# Editing an antibody against MutT

Target, the mutator protein MutT from Hyphomicrobiales: MPGIGTFPVVGVMALVVQDQRILMVRRTKAPDAGRWSFPAGKVELGEAIEAAALRELFEETRVRAAVCGITVVTDAITRSSSGAVQSHFAIFGALCQWAGGEPVAGDDATEARWISSAEMRSLDLALAFDVAGLAHAALAASLCG

Starting antibody Fv: VH: EVQLQQSGAELVKPGASVKLSCTASGFTYTNYAIHWVKQRPEKGLEWIGRINPNNGNTKYDPKFQDKATITADTSSNTAYLQLSSLTSEDTAVYYCAGEINSYFEYWGQGTTLTVSS VL: DIQMTQSPASLSASVGETVTITCRASGNIKGNLAWYQQKQGKSPQLLVYNTDDLDDGVPSRFSGSGSGTQYSLKINSLQPEDFGSYYCQHYLDPPYTFGGGTKLEIK

Predicted complex (target, then binder):
Amino acid sequence: MPGIGTFPVVGVMALVVQDQRILMVRRTKAPDAGRWSFPAGKVELGEAIEAAALRELFEETRVRAAVCGITVVTDAITRSSSGAVQSHFAIFGALCQWAGGEPVAGDDATEARWISSAEMRSLDLALAFDVAGLAHAALAASLCG
Amino acid sequence: EVQLQQSGAELVKPGASVKLSCTASGFTYTNYAIHWVKQRPEKGLEWIGRINPNNGNTKYDPKFQDKATITADTSSNTAYLQLSSLTSEDTAVYYCAGEINSYFEYWGQGTTLTVSS
Amino acid sequence: DIQMTQSPASLSASVGETVTITCRASGNIKGNLAWYQQKQGKSPQLLVYNTDDLDDGVPSRFSGSGSGTQYSLKINSLQPEDFGSYYCQHYLDPPYTFGGGTKLEIK
């Protein structure tokens, strides 16, 4: 069964900061295909939220990090032209401090890069939620310190 | 309900410029891209470009990069398509389309532009 | 840039027939493909997104399929309201190009 139906699907994303940059990935599939966002995915049955964030981070970028805390709860909701809900993700964002690994862009067109605030202004950011706002908030935080 | 209302038909002379508008209402989301699509009489759809109104980021098909300028005014929820140095090849219906999830769920009614001497 | 080659350009069929329209992308678009229907004098309307997901309110006689560079829209048991023009479009990377269209006419 897909994550679309009667209930929201639980998602996670990793907000990984290092040296005044945040780790971003370029999405390869809708929603927001070709646009920049954070490493993210679904929480699996029996999986703790923080573990899911770190698993998705490593799977998508090969980066390792330490979780500082869950700092974001947001929604990504899509609707048809008649107003019917097509999908609903309830997303937990984990603020993370980089702990190792260089981002690896995969052969399947996934890109992963460290992005500064200045660079972010020229990127085509995902539309599903306020990516820029979350990135700026994460960059301003020094929770793991 | 999301609605895209486009400006009315235009009849203009070759060499002029025109600015078409697309006003959105019924939005419940803050991040919403507006795309522009050209359709010449009895021809197919051509993607012109799009704007993300939150940061002004634009992308264009190279065929239109020197012809079209897409802007937005977020305070009025309005996107604009400016076409310059008009020729008969610019005679077409121009659609705006609203996109949240990469595909075009919402379409305006179209604006007919006729370029004639 | 990725180009979409849509075929056939026109198609005549009778009510009750099954038809298939195809699109070929010049590069792998990873399922980032939509189909639109446009009736005479009207704006396009979304039918299928993400290759095979039907938009709300679209009858189940429509189905999309494909992967990589080859995609299809199938219409089972054509109804009078299905005649019009059909366009595919990819949305992997800009430019988000359309196929050339298929005009579906009653035989």

The site on MutT comprised the loop from Thr28 to Ala33 with nearby Arg26 and Arg35, a strand and loop running from Ile77 to Gln86, and the stretch from Met120 to Phe129.

Antibody residues are marked HC (heavy chain) or LC (light chain) and numbered sequentially along each chain; unmarked residues belong to the target. Each design was compared with its parent, the best design up to that point. Nothing was measured in a laboratory: structures and outcomes alike were computed.

## Design 1: LC Tyr96 to Trp

LC Tyr96, in CDR-L3, grazed Ala33 and Asp124. When it became Trp, the predicted outcome was better binding, and the edit was kept. The new ring lightly touched Ala33 and Arg35. Its greater size may have filled space at the interface, though such faint contacts explain little.

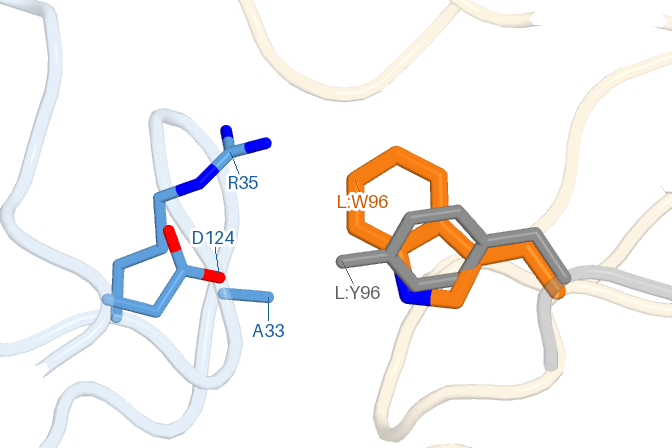
LC Tyr96 to Trp with target Ala33, Arg35 and Asp124, showing the old side chain in gray, the new in orange and the target's residues in blue. In every panel, a dashed line is a polar contact in that particular model; the description keeps to bonds found in a majority of the models.

## Design 2: HC Ile100 to Pro

HC Ile100, in CDR-H3, lay just within reach of Asp32 and Leu127. Against the parent, Pro was predicted to make a better binder, and it was carried forward. Only the faint contact with Leu127 remained. Proline restricts the backbone, so it may have steadied the loop in a useful shape.

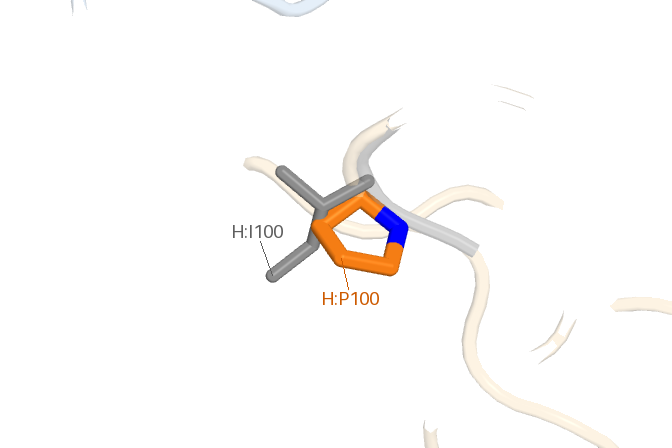
HC Ile100 to Pro, with no target residue near enough to be drawn.

## Design 3: HC Asn54 to Lys and HC Asn101 to Arg

HC Asn54, in CDR-H2, brushed Leu125, Ala126 and Leu127, while HC Asn101, in CDR-H3, rested on Thr78 and hydrogen-bonded to Gln86. With both edits, predicted binding held about steady, and the parent stayed. HC Lys54 settled against Leu127, and HC Arg101 kept the Thr78 contact but lost the bond to Gln86. The edits could have been individually neutral or could have offset each other.

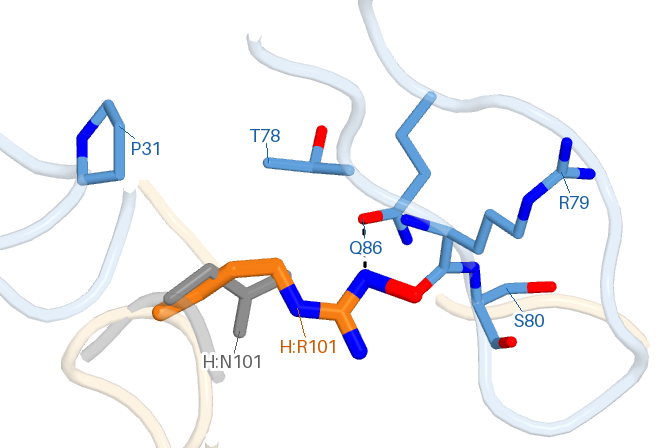
HC Asn101 to Arg with target Pro31, Thr78, Arg79, Ser80 and Gln86.

## Design 4: LC Leu92 to Phe

LC Leu92, in CDR-L3, lay against Thr28. Modelling indicated that Phe left the interface about as strong, and the edit was not adopted. The ring met the same threonine, suggesting that either hydrophobic side chain could cover it and that extra bulk added little.

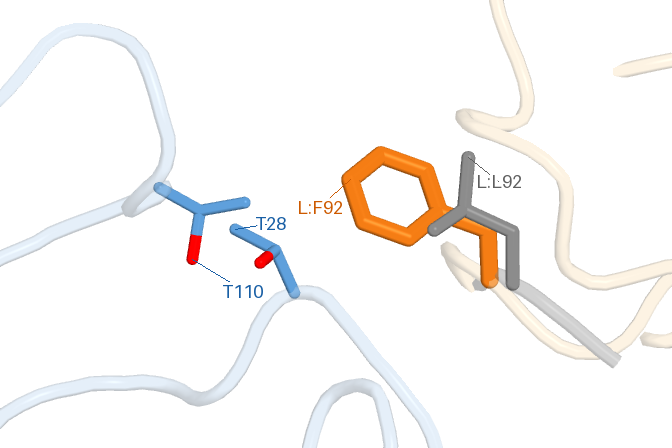
LC Leu92 to Phe with target Thr28 and Thr110.

## Design 5: LC Asn32 to Thr

LC Asn32, in CDR-L1, hydrogen-bonded to the backbone of Thr28 and Ala30. With Thr, the design was predicted to rank below the parent as a binder, and it was discarded. The new residue made no lasting contact, and CDR-H2 contacts shifted as well. Threonine's short, branched side chain probably could not reach the backbone groups that the amide had engaged.

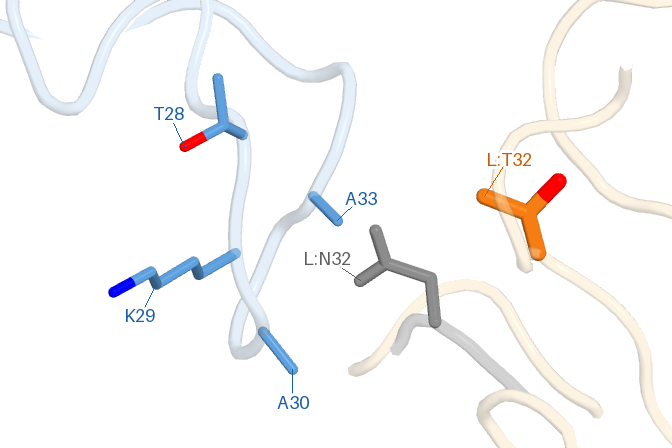
LC Asn32 to Thr with target Thr28, Lys29, Ala30 and Ala33.

## Design 6: LC Asp55 to Glu and LC Pro94 to Val

LC Asp55, in CDR-L2, hydrogen-bonded to Gln86, whereas LC Pro94, in CDR-L3, had no regular partner on the target. The predicted result of the paired edits was an improvement, and both were kept. LC Glu55 retained the bond and also lay against Ser80, LC Val94 stayed out of steady contact, and HC Ser102 gained packing with Ala30. Glutamate's longer reach may have helped, but neither edit could be credited alone.

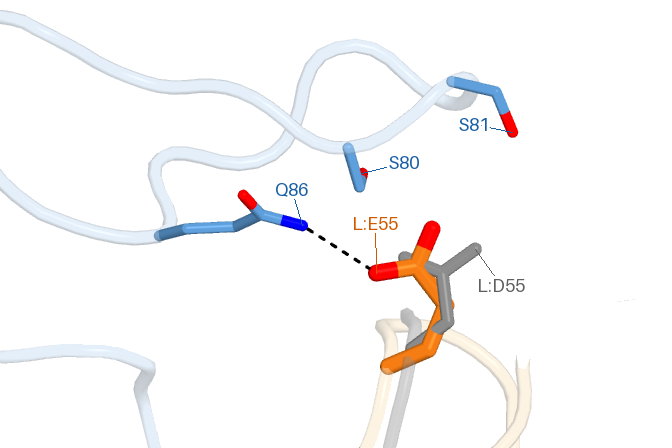
LC Asp55 to Glu with target Ser80, Ser81 and Gln86.

## Design 7: HC Asn101 to Arg

HC Asn101 now nestled against Pro31 and Thr78. Introduced by itself, Arg was predicted to give a poorer binder than the parent, and it was dropped. It kept those contacts, reached Ala128 and hydrogen-bonded to the backbone of Ile77 and Leu127, so the contacts did not explain the decline. Confining a long, charged side chain may have carried a cost, masked in Design 3 by the accompanying edit or the different parent.

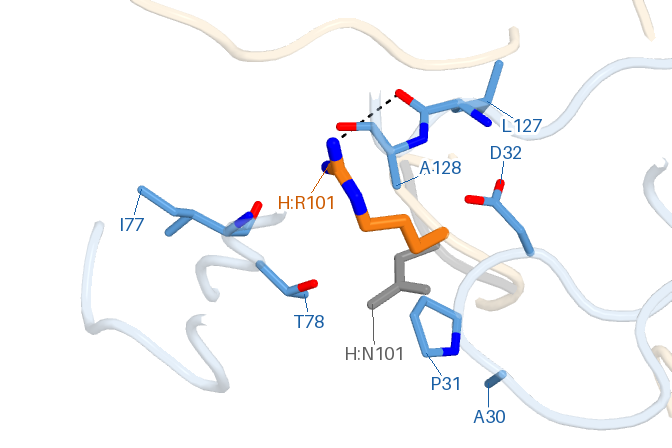
HC Asn101 to Arg with target Ala30, Pro31, Asp32, Ile77, Thr78, Leu127 and Ala128.

## Design 8: HC Pro53 to Ser

HC Pro53, in CDR-H2, sat against Leu127. With Ser, predicted binding improved, and this design became the parent. The serine had no stable contact, but HC Asn31 picked up Leu127, HC Tyr29 bonded to the Arg79 backbone, and HC Asn52 exchanged a hydrogen bond to the Leu125 backbone for one to Arg35. A more flexible loop may have let these residues settle better.

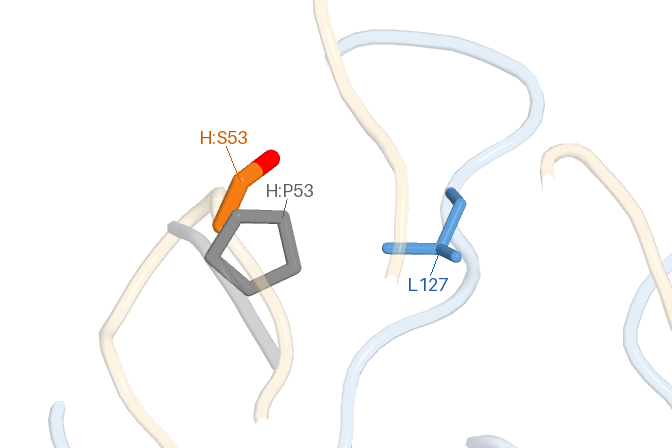
HC Pro53 to Ser with target Leu127.

## Design 9: LC Tyr91 to Met

LC Tyr91, in CDR-L3, was packed against Ala30. In the model, Met weakened the interface, so Tyr stayed. Methionine only skimmed Ala33, and although HC Tyr103 took up contact with Ala30, HC Asn101 lost Pro31. A rigid, flat ring probably supported this target loop better than a flexible chain.

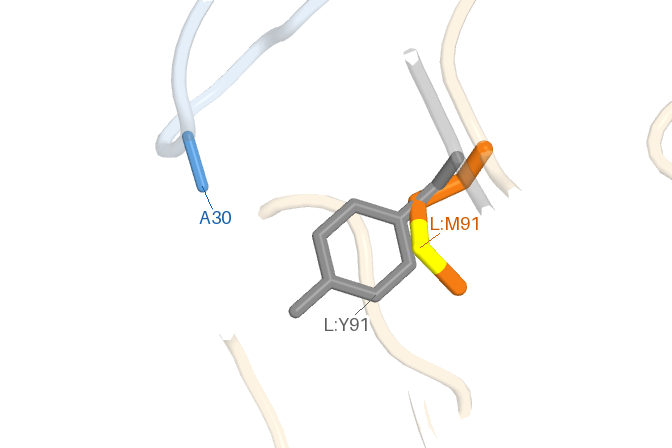
LC Tyr91 to Met with target Ala30.

## Design 10: LC Glu55 to Gly

LC Glu55 touched Ser80 and hydrogen-bonded to Gln86. With Gly, the design was expected to bind less well than the parent and was set aside. Lacking a side chain, glycine held neither partner. Neighbouring LC Asp56 shifted from Ala84 to Ser80, which apparently did not make up the loss.

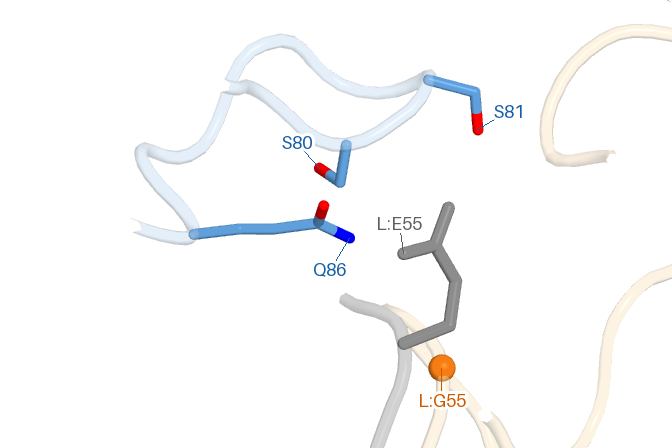
LC Glu55 to Gly with target Ser80, Ser81 and Gln86.

## Design 11: LC Glu55 to Gln

The same LC Glu55, with its contacts to Ser80 and Gln86, was changed to Gln, similar in size but uncharged. The predicted outcome was a steep decline, and Glu was retained. Glutamine bonded to Ser81 instead, and HC Tyr103 and HC Glu105 lost contacts with Gln86, although LC Tyr49 gained a bond to it. A carboxylate only accepts hydrogen bonds, whereas an amide also donates them. Glutamine may therefore have redirected the surrounding network, doing more harm than glycine's empty space.

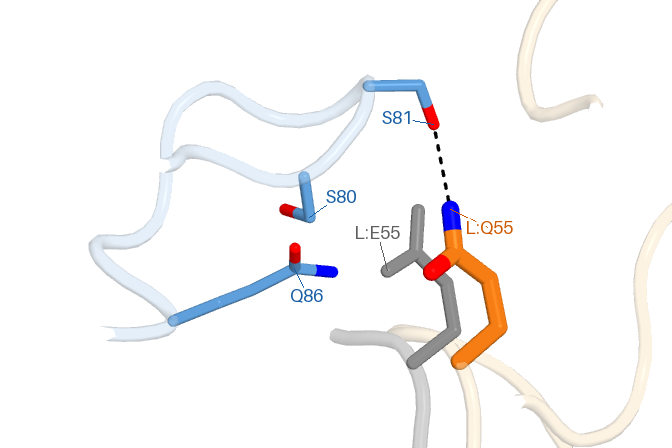
LC Glu55 to Gln with target Ser80, Ser81 and Gln86.

## Design 12: HC Arg50 to Ile

HC Arg50, in CDR-H2, formed a salt bridge with Asp124 while lying near the like charge of Arg35. Compared with the parent, Ile was predicted to make a far poorer binder, and it was rejected. Isoleucine merely grazed Arg35, and HC Asn52 lost its hold on Arg35 and Leu127. The salt bridge seemed to be worth much more than any relief from repulsion.

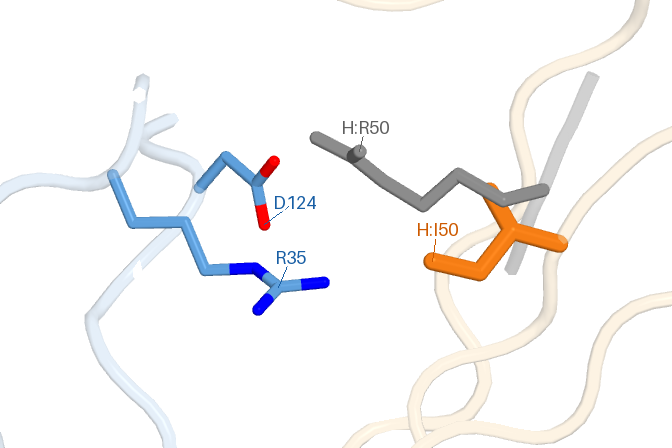
HC Arg50 to Ile with target Arg35 and Asp124.

## Design 13: HC Tyr103 to Ser

HC Tyr103, in CDR-H3, both leaned on Gln86 and hydrogen-bonded to it. With Ser, predicted binding weakened sharply, and the parent stood. Serine made no sustained contact, and HC Glu105 lost contacts with Ser80 and Ser81. A hydroxyl alone was apparently insufficient without the ring that positioned it and supplied packing surface.

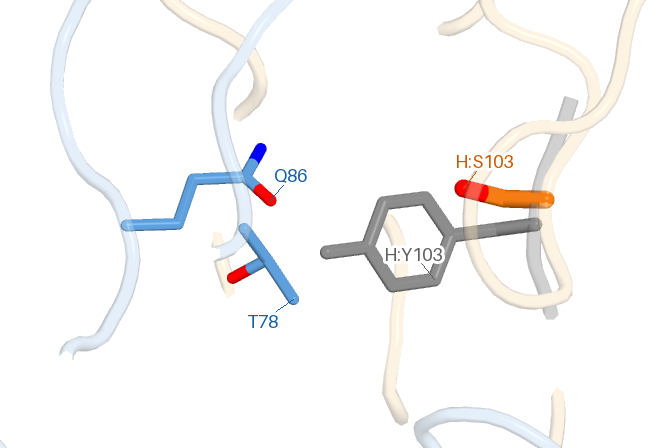
HC Tyr103 to Ser with target Thr78 and Gln86.

## Design 14: HC Lys59 to Arg

HC Lys59, in CDR-H2, rested against Asp124. The model indicated that Arg left the interface roughly as strong, and Lys stayed. Arginine touched Asp124 too, while HC Asn55 and HC Asn57 lost contacts with Arg121, Ser122 and Asp124. Either long, basic side chain seemed acceptable beside this aspartate.

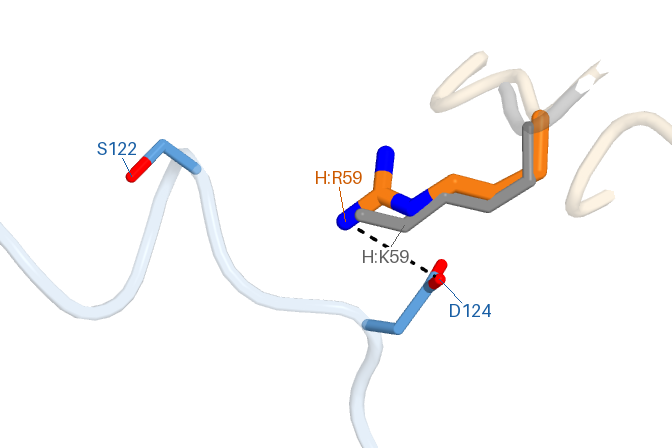
HC Lys59 to Arg with target Ser122 and Asp124.

## Design 15: HC Glu99 to Trp

HC Glu99, in CDR-H3, made a salt bridge with Arg35 and lay near the similarly charged Asp32. With Trp, the design ranked far below the parent in predicted binding and was abandoned. No reliable bound arrangement emerged, so new contacts could not be assigned. Lost charge pairing and added bulk were both plausible causes.

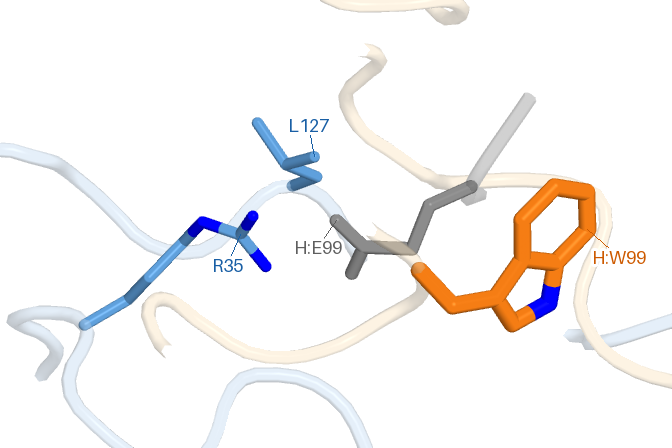
HC Glu99 to Trp with target Arg35 and Leu127.

## Design 16: HC Ser102 to Val

HC Ser102, in CDR-H3, hydrogen-bonded to the backbone of Asp32 and Ala33. On changing it to Val, the computed outcome was a large decline, so Ser remained. Valine simply pressed against Asp32, and contacts with Ser80, Ser81 and Asp124 were lost elsewhere. With no hydroxyl, it probably left the target's backbone groups without a partner.

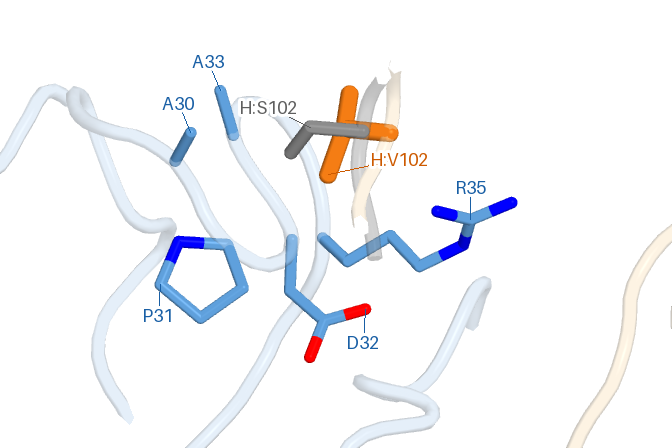
HC Ser102 to Val with target Ala30, Pro31, Asp32, Ala33 and Arg35.

## Design 17: LC Tyr49 to Asn and LC Asp93 to Ala

LC Tyr49, a framework residue, lay against Gln86, and LC Asp93, in CDR-L3, formed a salt bridge with Arg26. Together the edits were predicted to give a much poorer binder than the parent, and neither was kept. Neither new residue held the target, and HC Tyr103 and HC Glu105 also lost contacts with Gln86. The missing ring, the missing charge or both could have been responsible.

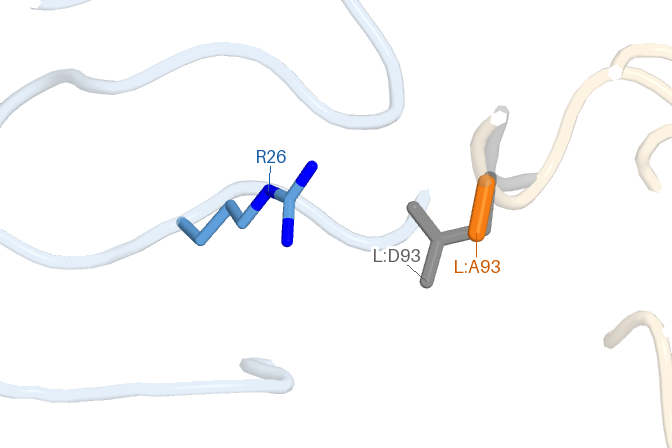
LC Asp93 to Ala with target Arg26.

## The resulting antibody

Design 8 was the best overall, predicted to bind far better than the start and with a confidently modelled interface. It carried HC Ser53, HC Pro100, LC Glu55, LC Val94 and LC Trp96.

Final sequence: VH: EVQLQQSGAELVKPGASVKLSCTASGFTYTNYAIHWVKQRPEKGLEWIGRINSNNGNTKYDPKFQDKATITADTSSNTAYLQLSSLTSEDTAVYYCAGEPNSYFEYWGQGTTLTVSS VL: DIQMTQSPASLSASVGETVTITCRASGNIKGNLAWYQQKQGKSPQLLVYNTDDLEDGVPSRFSGSGSGTQYSLKINSLQPEDFGSYYCQHYLDVPWTFGGGTKLEIK

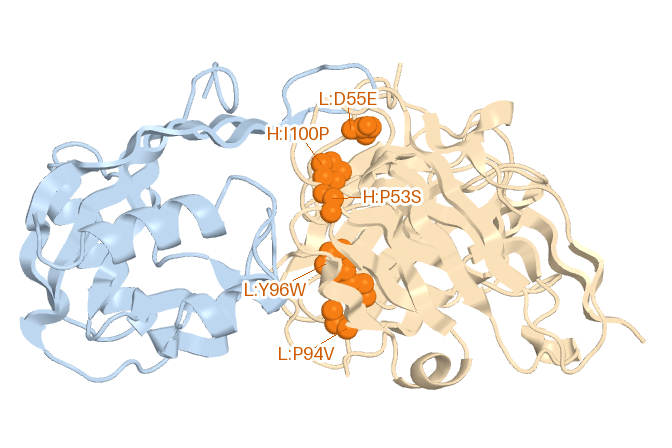
The final complex, with the target in pale blue, the antibody in pale orange and side chains that differ from the start as orange spheres.

## What MutT wants from a binder

The predictions favored complementary charges: HC Arg50 opposite Asp124 and HC Glu99 opposite Arg35, despite like charges nearby. LC Asp93 paired with Arg26, though its contribution was never isolated.

Along the loop from Thr28 to Ala33, they favored small polar side chains able to bond to the backbone, namely LC Asn32 and HC Ser102, supported by aromatic LC Tyr91. Around Gln86, they favored the ring and hydroxyl of HC Tyr103 and a carboxylate at LC 55, with LC Tyr49 a possible further support.

Modelled gains came from residues with little direct contact, including LC Trp96, HC Pro100 and HC Ser53, while LC 92 and HC 59 tolerated conservative edits. The predictions argued against replacing salt bridges or backbone hydrogen bonds with hydrophobic contact, removing the interface tyrosines, neutralizing LC Glu55, or placing Arg alone at HC 101.